# Editing a nanobody against a Microbacterium DUF222 protein

A tryptophan ends the chain of our target, a DUF222 domain-containing protein from Microbacterium. It sits in a loop beside several helices, and together they form the site our nanobody faces. All structures and binding effects described here are computed predictions, not measurements.

Target: MTTIDQRCADILAPATELLAATVSAGFNQTGIPSALEAARELRAVLAQGTDGISSDTYLDWHATADDMLESMIRELEQGDPVAARKILTDPRLGLHKLTIACAGMPGW

Starting nanobody: QVQLVESGGGSVQAGGSLRLSCVASGDTSSIGAMGWFRQAPGKEREGVAALNTLNGRTYYADSVKGRFTVSLDNAKNTVYLQMNSLKPEDTALYYCAAMPVAIGNLLTEGYYDYWGQGTQVTVSA

Computed backbone of the complex, before any changes:
Amino acid sequence: MTTIDQRCADILAPATELLAATVSAGFNQTGIPSALEAARELRAVLAQGTDGISSDTYLDWHATADDMLESMIRELEQGDPVAARKILTDPRLGLHKLTIACAGMPGW
Amino acid sequence: QVQLVESGGGSVQAGGSLRLSCVASGDTSSIGAMGWFRQAPGKEREGVAALNTLNGRTYYADSVKGRFTVSLDNAKNTVYLQMNSLKPEDTALYYCAAMPVAIGNLLTEGYYDYWGQGTQVTVSA
Repeated sequence: MTTIDQRCADILAPATELLAATVSAGFNQTGIPSALEAARELRAVLAQGTDGISSDTYLDWHATADDMLESMIRELEQGDPVAARKILTDPRLGLHKLTIACAGMPGW
Repeated sequence: QVQLVESGGGSVQAGGSLRLSCVASGDTSSIGAMGWFRQAPGKEREGVAALNTLNGRTYYADSVKGRFTVSLDNAKNTVYLQMNSLKPEDTALYYCAAMPVAIGNLLTEGYYDYWGQGTQVTVSA
């Protein structure tokens, strides 16, 4: 059973690494492996499920988060990191809702 | 897309004050954080102050704590940097930046997607 506090703690590092790896100003083809690794790491955390998590905002984000990461991974594998970052930073489907759900917790 | 325009730079004697402004336009509802960065000649750009637009938390580099204050006017989509007790080492080109996702260390320039053109601040001894 995972609390929202623990889930936010587990997600912080891979989400931060993913955002850093896809920074638009410096991102290029050499950054794709790091972005893929971070995206897959984040998916592994999400795969643990939501048992014990009662935050409605988090559950709303989680419901489509794996699909978002899969789409992002496809763009990265096709060599389009600009498209991948647009997916990650989409205000509806990307990381924005996660930052709302975790707001105020250590590191957030 | 988001556009950022800085203003308020200038020359001032040590001990003086300046207030920088940064007006955001475009898709401003998608902004999660805004920050100020500076680059002195011959040095790497460094984070100065940042603000999480969702919860209002502020972050400051140690070198400016107690002297600089970052604030946000949501109605005008404008972030401010009030700089007091200015020192010659504060001389730099100051940039406003924004990112959609307020996560990690908000003083890390690599996270920011949108950047202004910069406004020069010069502090004479």

Numbering is sequential along each chain, not by an antibody scheme. Each round edits the incumbent, the best nanobody so far, and edits carry forward only if the variant replaces it.

1. What do S30->Y and I103->F do? In CDR1, S30 rests on target P91; in CDR3, I103 meets target L12, A15, T99 and W108. Result: the pair is predicted to be neutral, and the incumbent stays. Y30 adds target H96, and F103 trades target L12 for T16, L19 and L95. Binder Y111 loses a backbone hydrogen bond to target R85, possibly offsetting those gains.

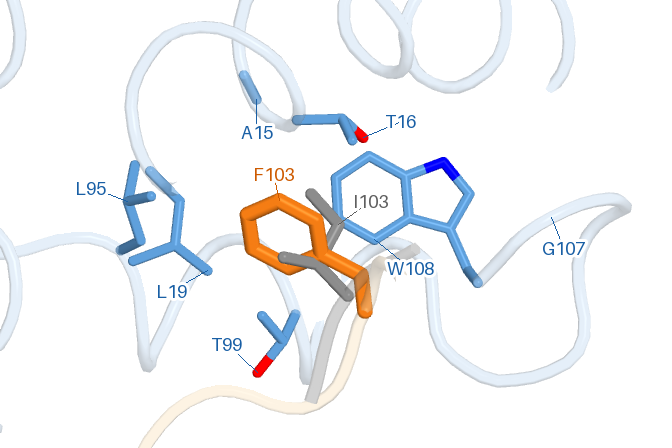
I103->F near target L19, L95 and W108, with the old side chain gray, the new one orange and target residues blue. Only one of the repeated predictions is pictured each time, with dashes for its possible hydrogen bonds; the text counts only contacts that most of the models share.

2. How do P100->E, G104->T and Y111->H fare in CDR3? P100 touches target T89 and has a backbone hydrogen bond to H96. G104 grazes target T16 and G107, while Y111 lies against target T16, L19 and A20 and bonds to R85. Result: the variant ranks far worse. No reliable pose emerges, and the edits cannot be judged separately.

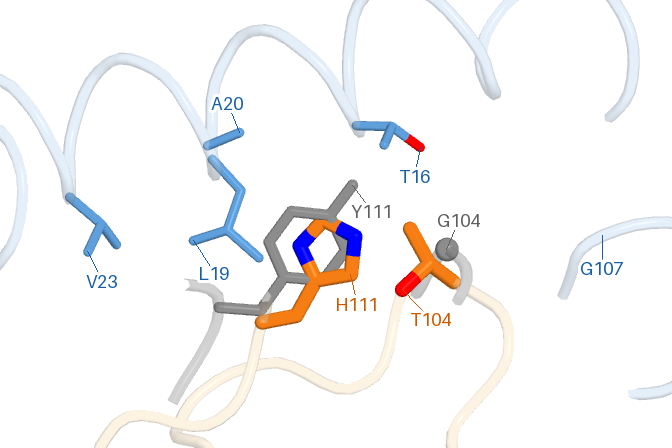
Y111->H and G104->T with target T16, L19, A20 and G107.

3. What about P100->D alone, replacing the proline beside target T89 and H96? Result: it is predicted to be tolerated, without displacing the incumbent. D100 keeps T89 but loses the H96 bond, suggesting that proline's rigid ring is dispensable.

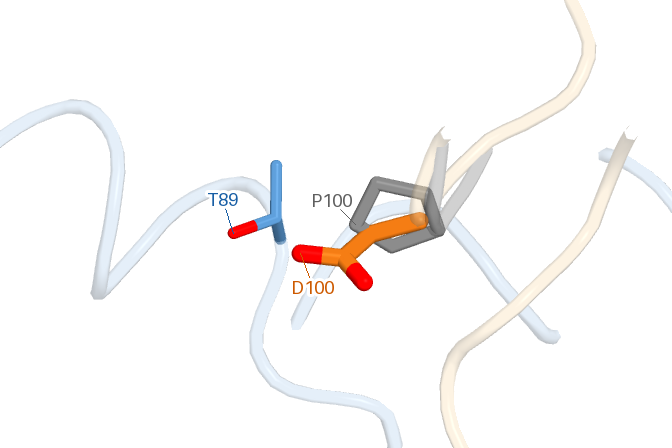
P100->D beside target T89.

4. What follows from D113->S, where CDR3 forms a salt bridge with target R85? Result: the ranking hardly moves. S113 only brushes target T89, and binder Y111 also loses its R85 bond. The bridge may contribute little, as is common when water competes for the charges.

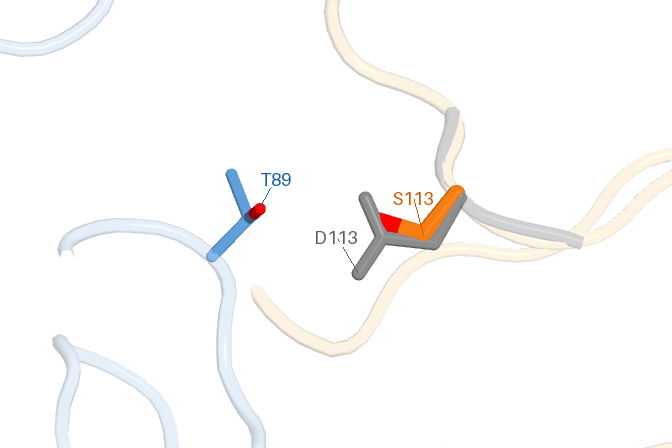
D113->S near target T89, with the old binder laid onto the new pose.

5. How do R57->K and Y111->R compare? R57, in CDR2, skims target W108, and Y111 covers target T16, L19 and A20. Result: the predicted effect is neutral. K57 still skims W108, while R111 retains only A20. Arginine's long hydrocarbon stem may partly stand in for the ring.

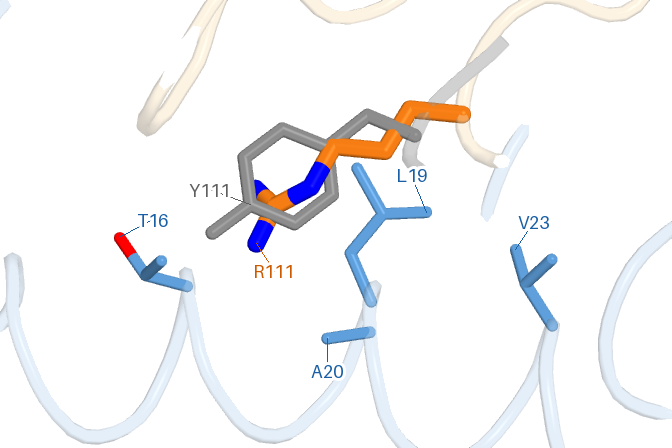
Y111->R with target T16, L19, A20 and V23.

6. What happens with I103->V and G104->E? The isoleucine sits between the target's helices and W108, and the glycine lightly meets target T16 and G107. Result: the pair is predicted to impair binding. The pose is uncertain, so contacts offer no explanation, though glutamate might crowd a spot that suits glycine.

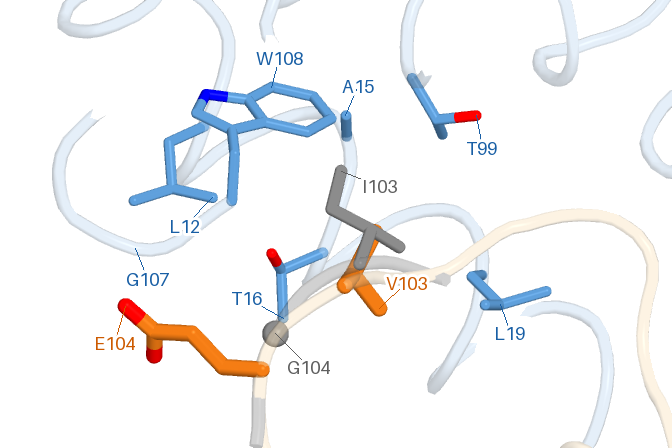
I103->V and G104->E with target A15, T16, G107 and W108.

7. How does I103->H fare among target L12, A15, T99 and W108? Result: it ranks far worse, with no dependable pose. A polar ring probably suits this largely nonpolar patch poorly, since the larger phenylalanine is accommodated in round 1.

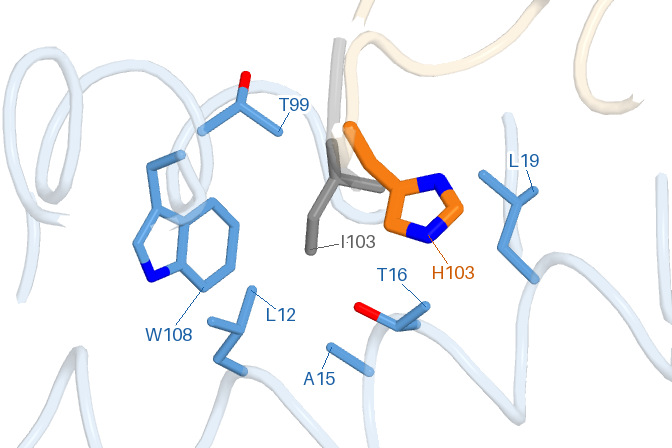
I103->H among target L12, A15, T99 and W108.

8. And I103->R, in the same patch? Result: it is predicted to be highly damaging, and the nanobody cannot be placed with confidence. The likely cost is burying a charge among nonpolar groups.

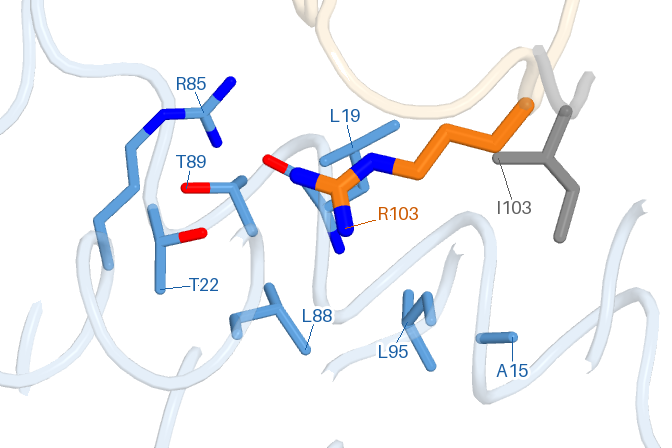
I103->R laid onto the earlier pose, near target L19, R85, L88 and L95.

9. What do P100->I and Y111->W bring? The proline contacts target T89 and H96, and the tyrosine target T16, L19, A20 and R85. Result: the variant ranks far better and becomes the incumbent. Binder I100 keeps T89 and the backbone bond while also pressing against H96. W111 retains only L19 and A20. The added nonpolar contact at H96 may help, but this round alone cannot divide the credit.

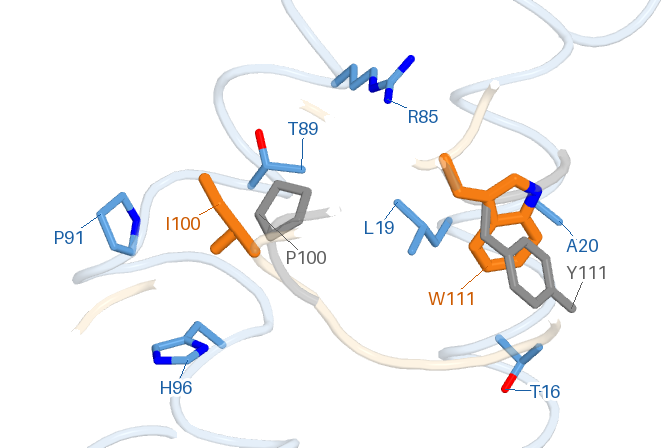
Y111->W and P100->I with target L19, A20, T89 and H96.

10. What about D27->Y and S29->T in CDR1, with N55->H in CDR2? D27 and S29 graze target P91 and H96 respectively, and N55 hydrogen-bonds to the backbone of target W108. Result: the set is predicted to destabilize the complex greatly. T29 and H55 preserve those contacts, but Y27 has no steady partner. Elsewhere, binder I100 loses its packing against target H96, I103 loses target A15, and the backbone bond to target R85 passes from binder G110 to W111. A disturbed CDR3 fit may contribute.

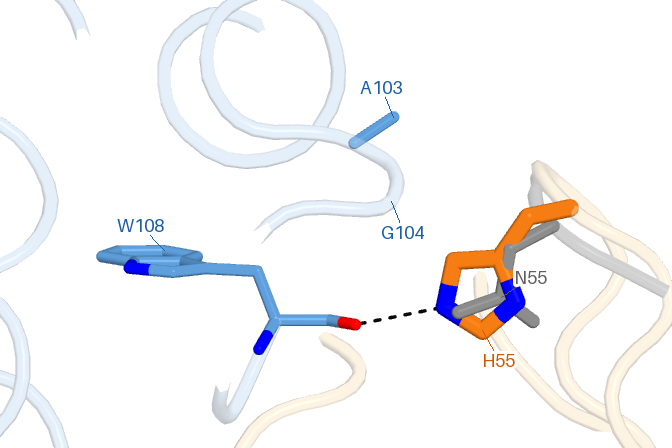
N55->H near target A103, G104 and W108.

11. What does W111->Y do, returning tyrosine where tryptophan lies on target L19 and A20? Result: it is predicted to improve binding and gives a new incumbent. Y111 contacts target A20 and V23 and makes a backbone bond to R85, so the smaller ring may fit more comfortably. Only P100->I now differs from the start, which credits that edit with round 9's gain.

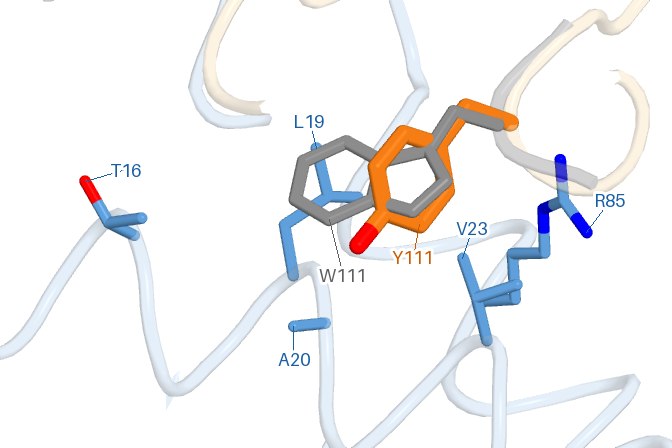
W111->Y with target L19, A20, V23 and R85.

12. How do L54->E, I100->Y and V101->Q fare? In CDR2, L54 leans on target T99 and I100. The binder's own I100 meets target T89 and H96, and V101 meets target L19, T89 and L95. Result: the trio is predicted to be strongly deleterious, with no trustworthy pose. Making these hydrophobic contacts more polar is a plausible cause, though no single edit can be blamed.

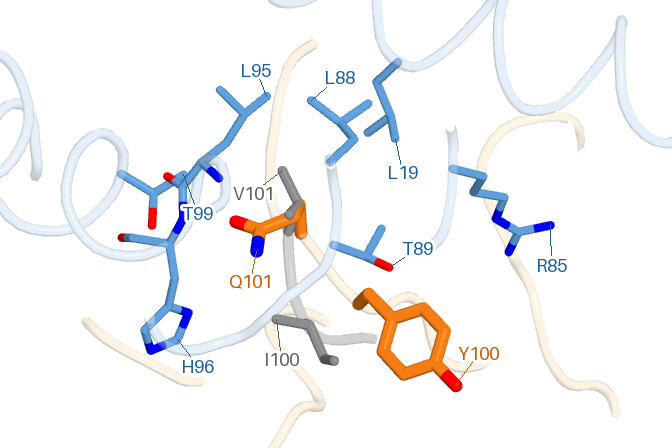
V101->Q and I100->Y with target L19, T89, L95 and H96.

13. What comes of I31->F, A102->S and I103->V? I31 in CDR1 brushes target H96, A102 in CDR3 brushes target T99, and I103 now contacts target A15, T16, L19 and W108. Result: the variant ranks better and takes over as incumbent. F31 and S102 remain marginal contacts, and V103 keeps all but A15. Binder S30 gains a backbone bond to target H96, and Y111 replaces V101 against target L19. The loops may settle better together, but no edit is isolated.

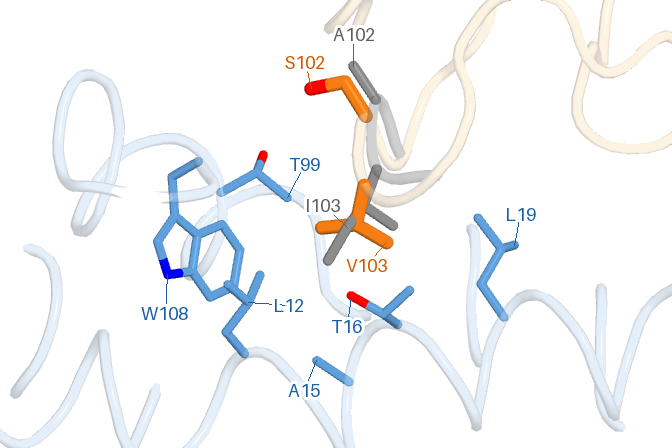
I103->V and A102->S with target T16, L19, T99 and W108.

14. What about S30->N, I100->S and S102->T? S30 contacts target P91 and H96, binder I100 rests on target T89 and H96, and S102 grazes target T99. Result: this ranks far worse. N30 adds a hydrogen bond to H96, S100 adds one to the T89 backbone, and T102 skims target T99 and W108. The new bonds perhaps fail to repay the loss of isoleucine's nonpolar bulk.

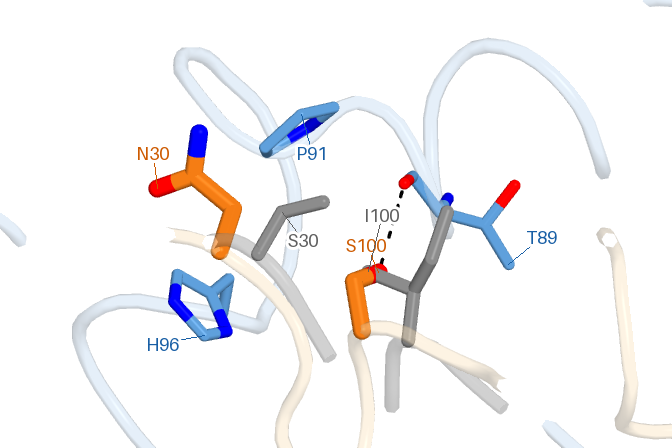
I100->S and S30->N with target T89, P91 and H96.

15. What does V103->S do where valine meets target T16, L19 and W108? Result: it is predicted to impair binding severely, leaving the pose unresolved. Serine is probably too small and polar for this patch.

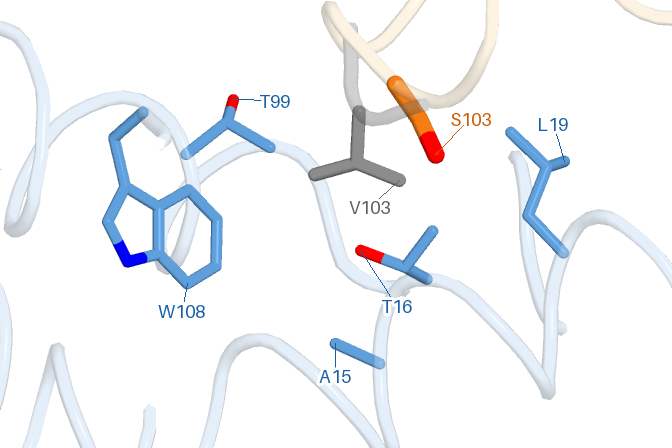
V103->S laid onto the earlier pose, near target T16, L19 and W108.

16. How do V103->I and Y111->I combine? V103 touches target T16, L19 and W108, and Y111 spans target L19, A20 and V23. Result: the pair is predicted to be very damaging. I103 reaches target L12, A15, T16 and W108, but I111 makes only a backbone bond to target R85. Binder S30 and I100 lose contacts too. Since isoleucine serves at 103 in earlier incumbents, the missing ring is the likelier cause.

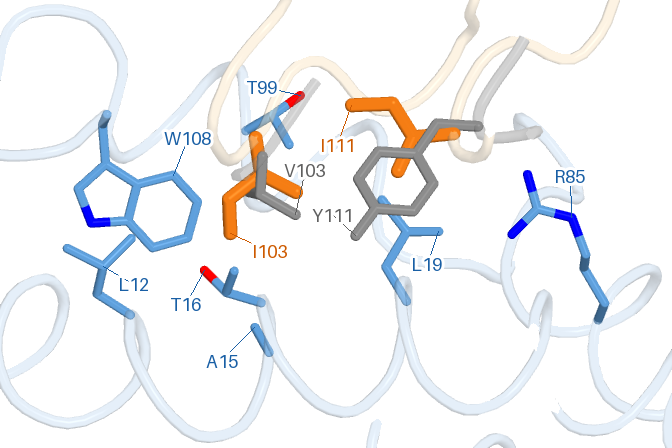
V103->I and Y111->I with target L12, L19, R85 and W108.

17. What do R57->Y and Y112->R change? R57 now hydrogen-bonds to the backbone of target W108, and Y112 in CDR3 just reaches target R85. Result: the variant ranks far worse. With no reliable pose, losing that bond or placing a positive charge near R85 are only possible explanations.

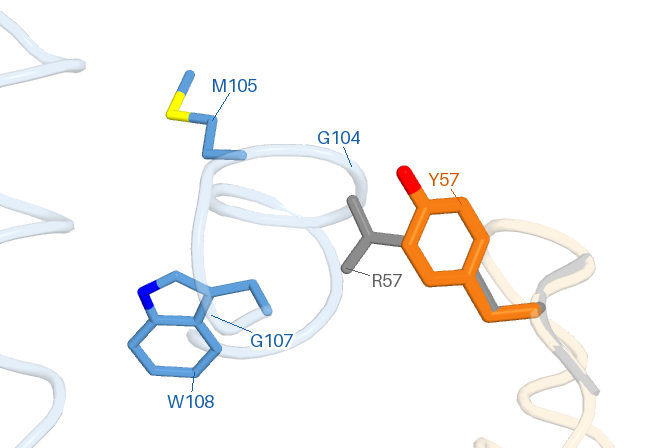
R57->Y laid onto the earlier pose, near target G104, M105, G107 and W108.

The best design is the incumbent from round 13, carrying I31->F, P100->I, A102->S and I103->V. It ranks far better than the start, and its interface is predicted with confidence.

Final nanobody: QVQLVESGGGSVQAGGSLRLSCVASGDTSSFGAMGWFRQAPGKEREGVAALNTLNGRTYYADSVKGRFTVSLDNAKNTVYLQMNSLKPEDTALYYCAAMIVSVGNLLTEGYYDYWGQGTQVTVSA

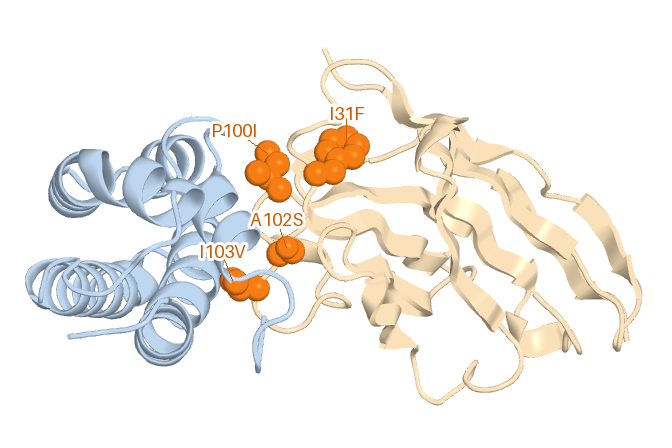
The final complex, with the target pale blue, the binder pale orange and side chains that differ from the start as orange spheres.

For this target, the predictions favor a hydrophobic CDR3. Isoleucine at binder position 100, against target T89 and H96, is the clearest gain, with V101 alongside on target T89 and L95. Position 103 calls for a nonpolar side chain, such as valine or isoleucine, beside target W108. At 111, tyrosine on target L19, A20 and V23 is preferred to tryptophan, although arginine is tolerated in one pairing.

Around that core, the favored design keeps binder L54 on target T99 and I100, with hydrogen bonds from S30 to target H96, from G110 to target R85, and from N55 and R57 to the backbone of target W108. The salt bridge from binder D113 appears optional. The predictions argue most directly against polar or charged side chains at 103 and, on the weaker evidence of combined edits, against replacing binder G104 or trading hydrophobic contacts for extra hydrogen bonds.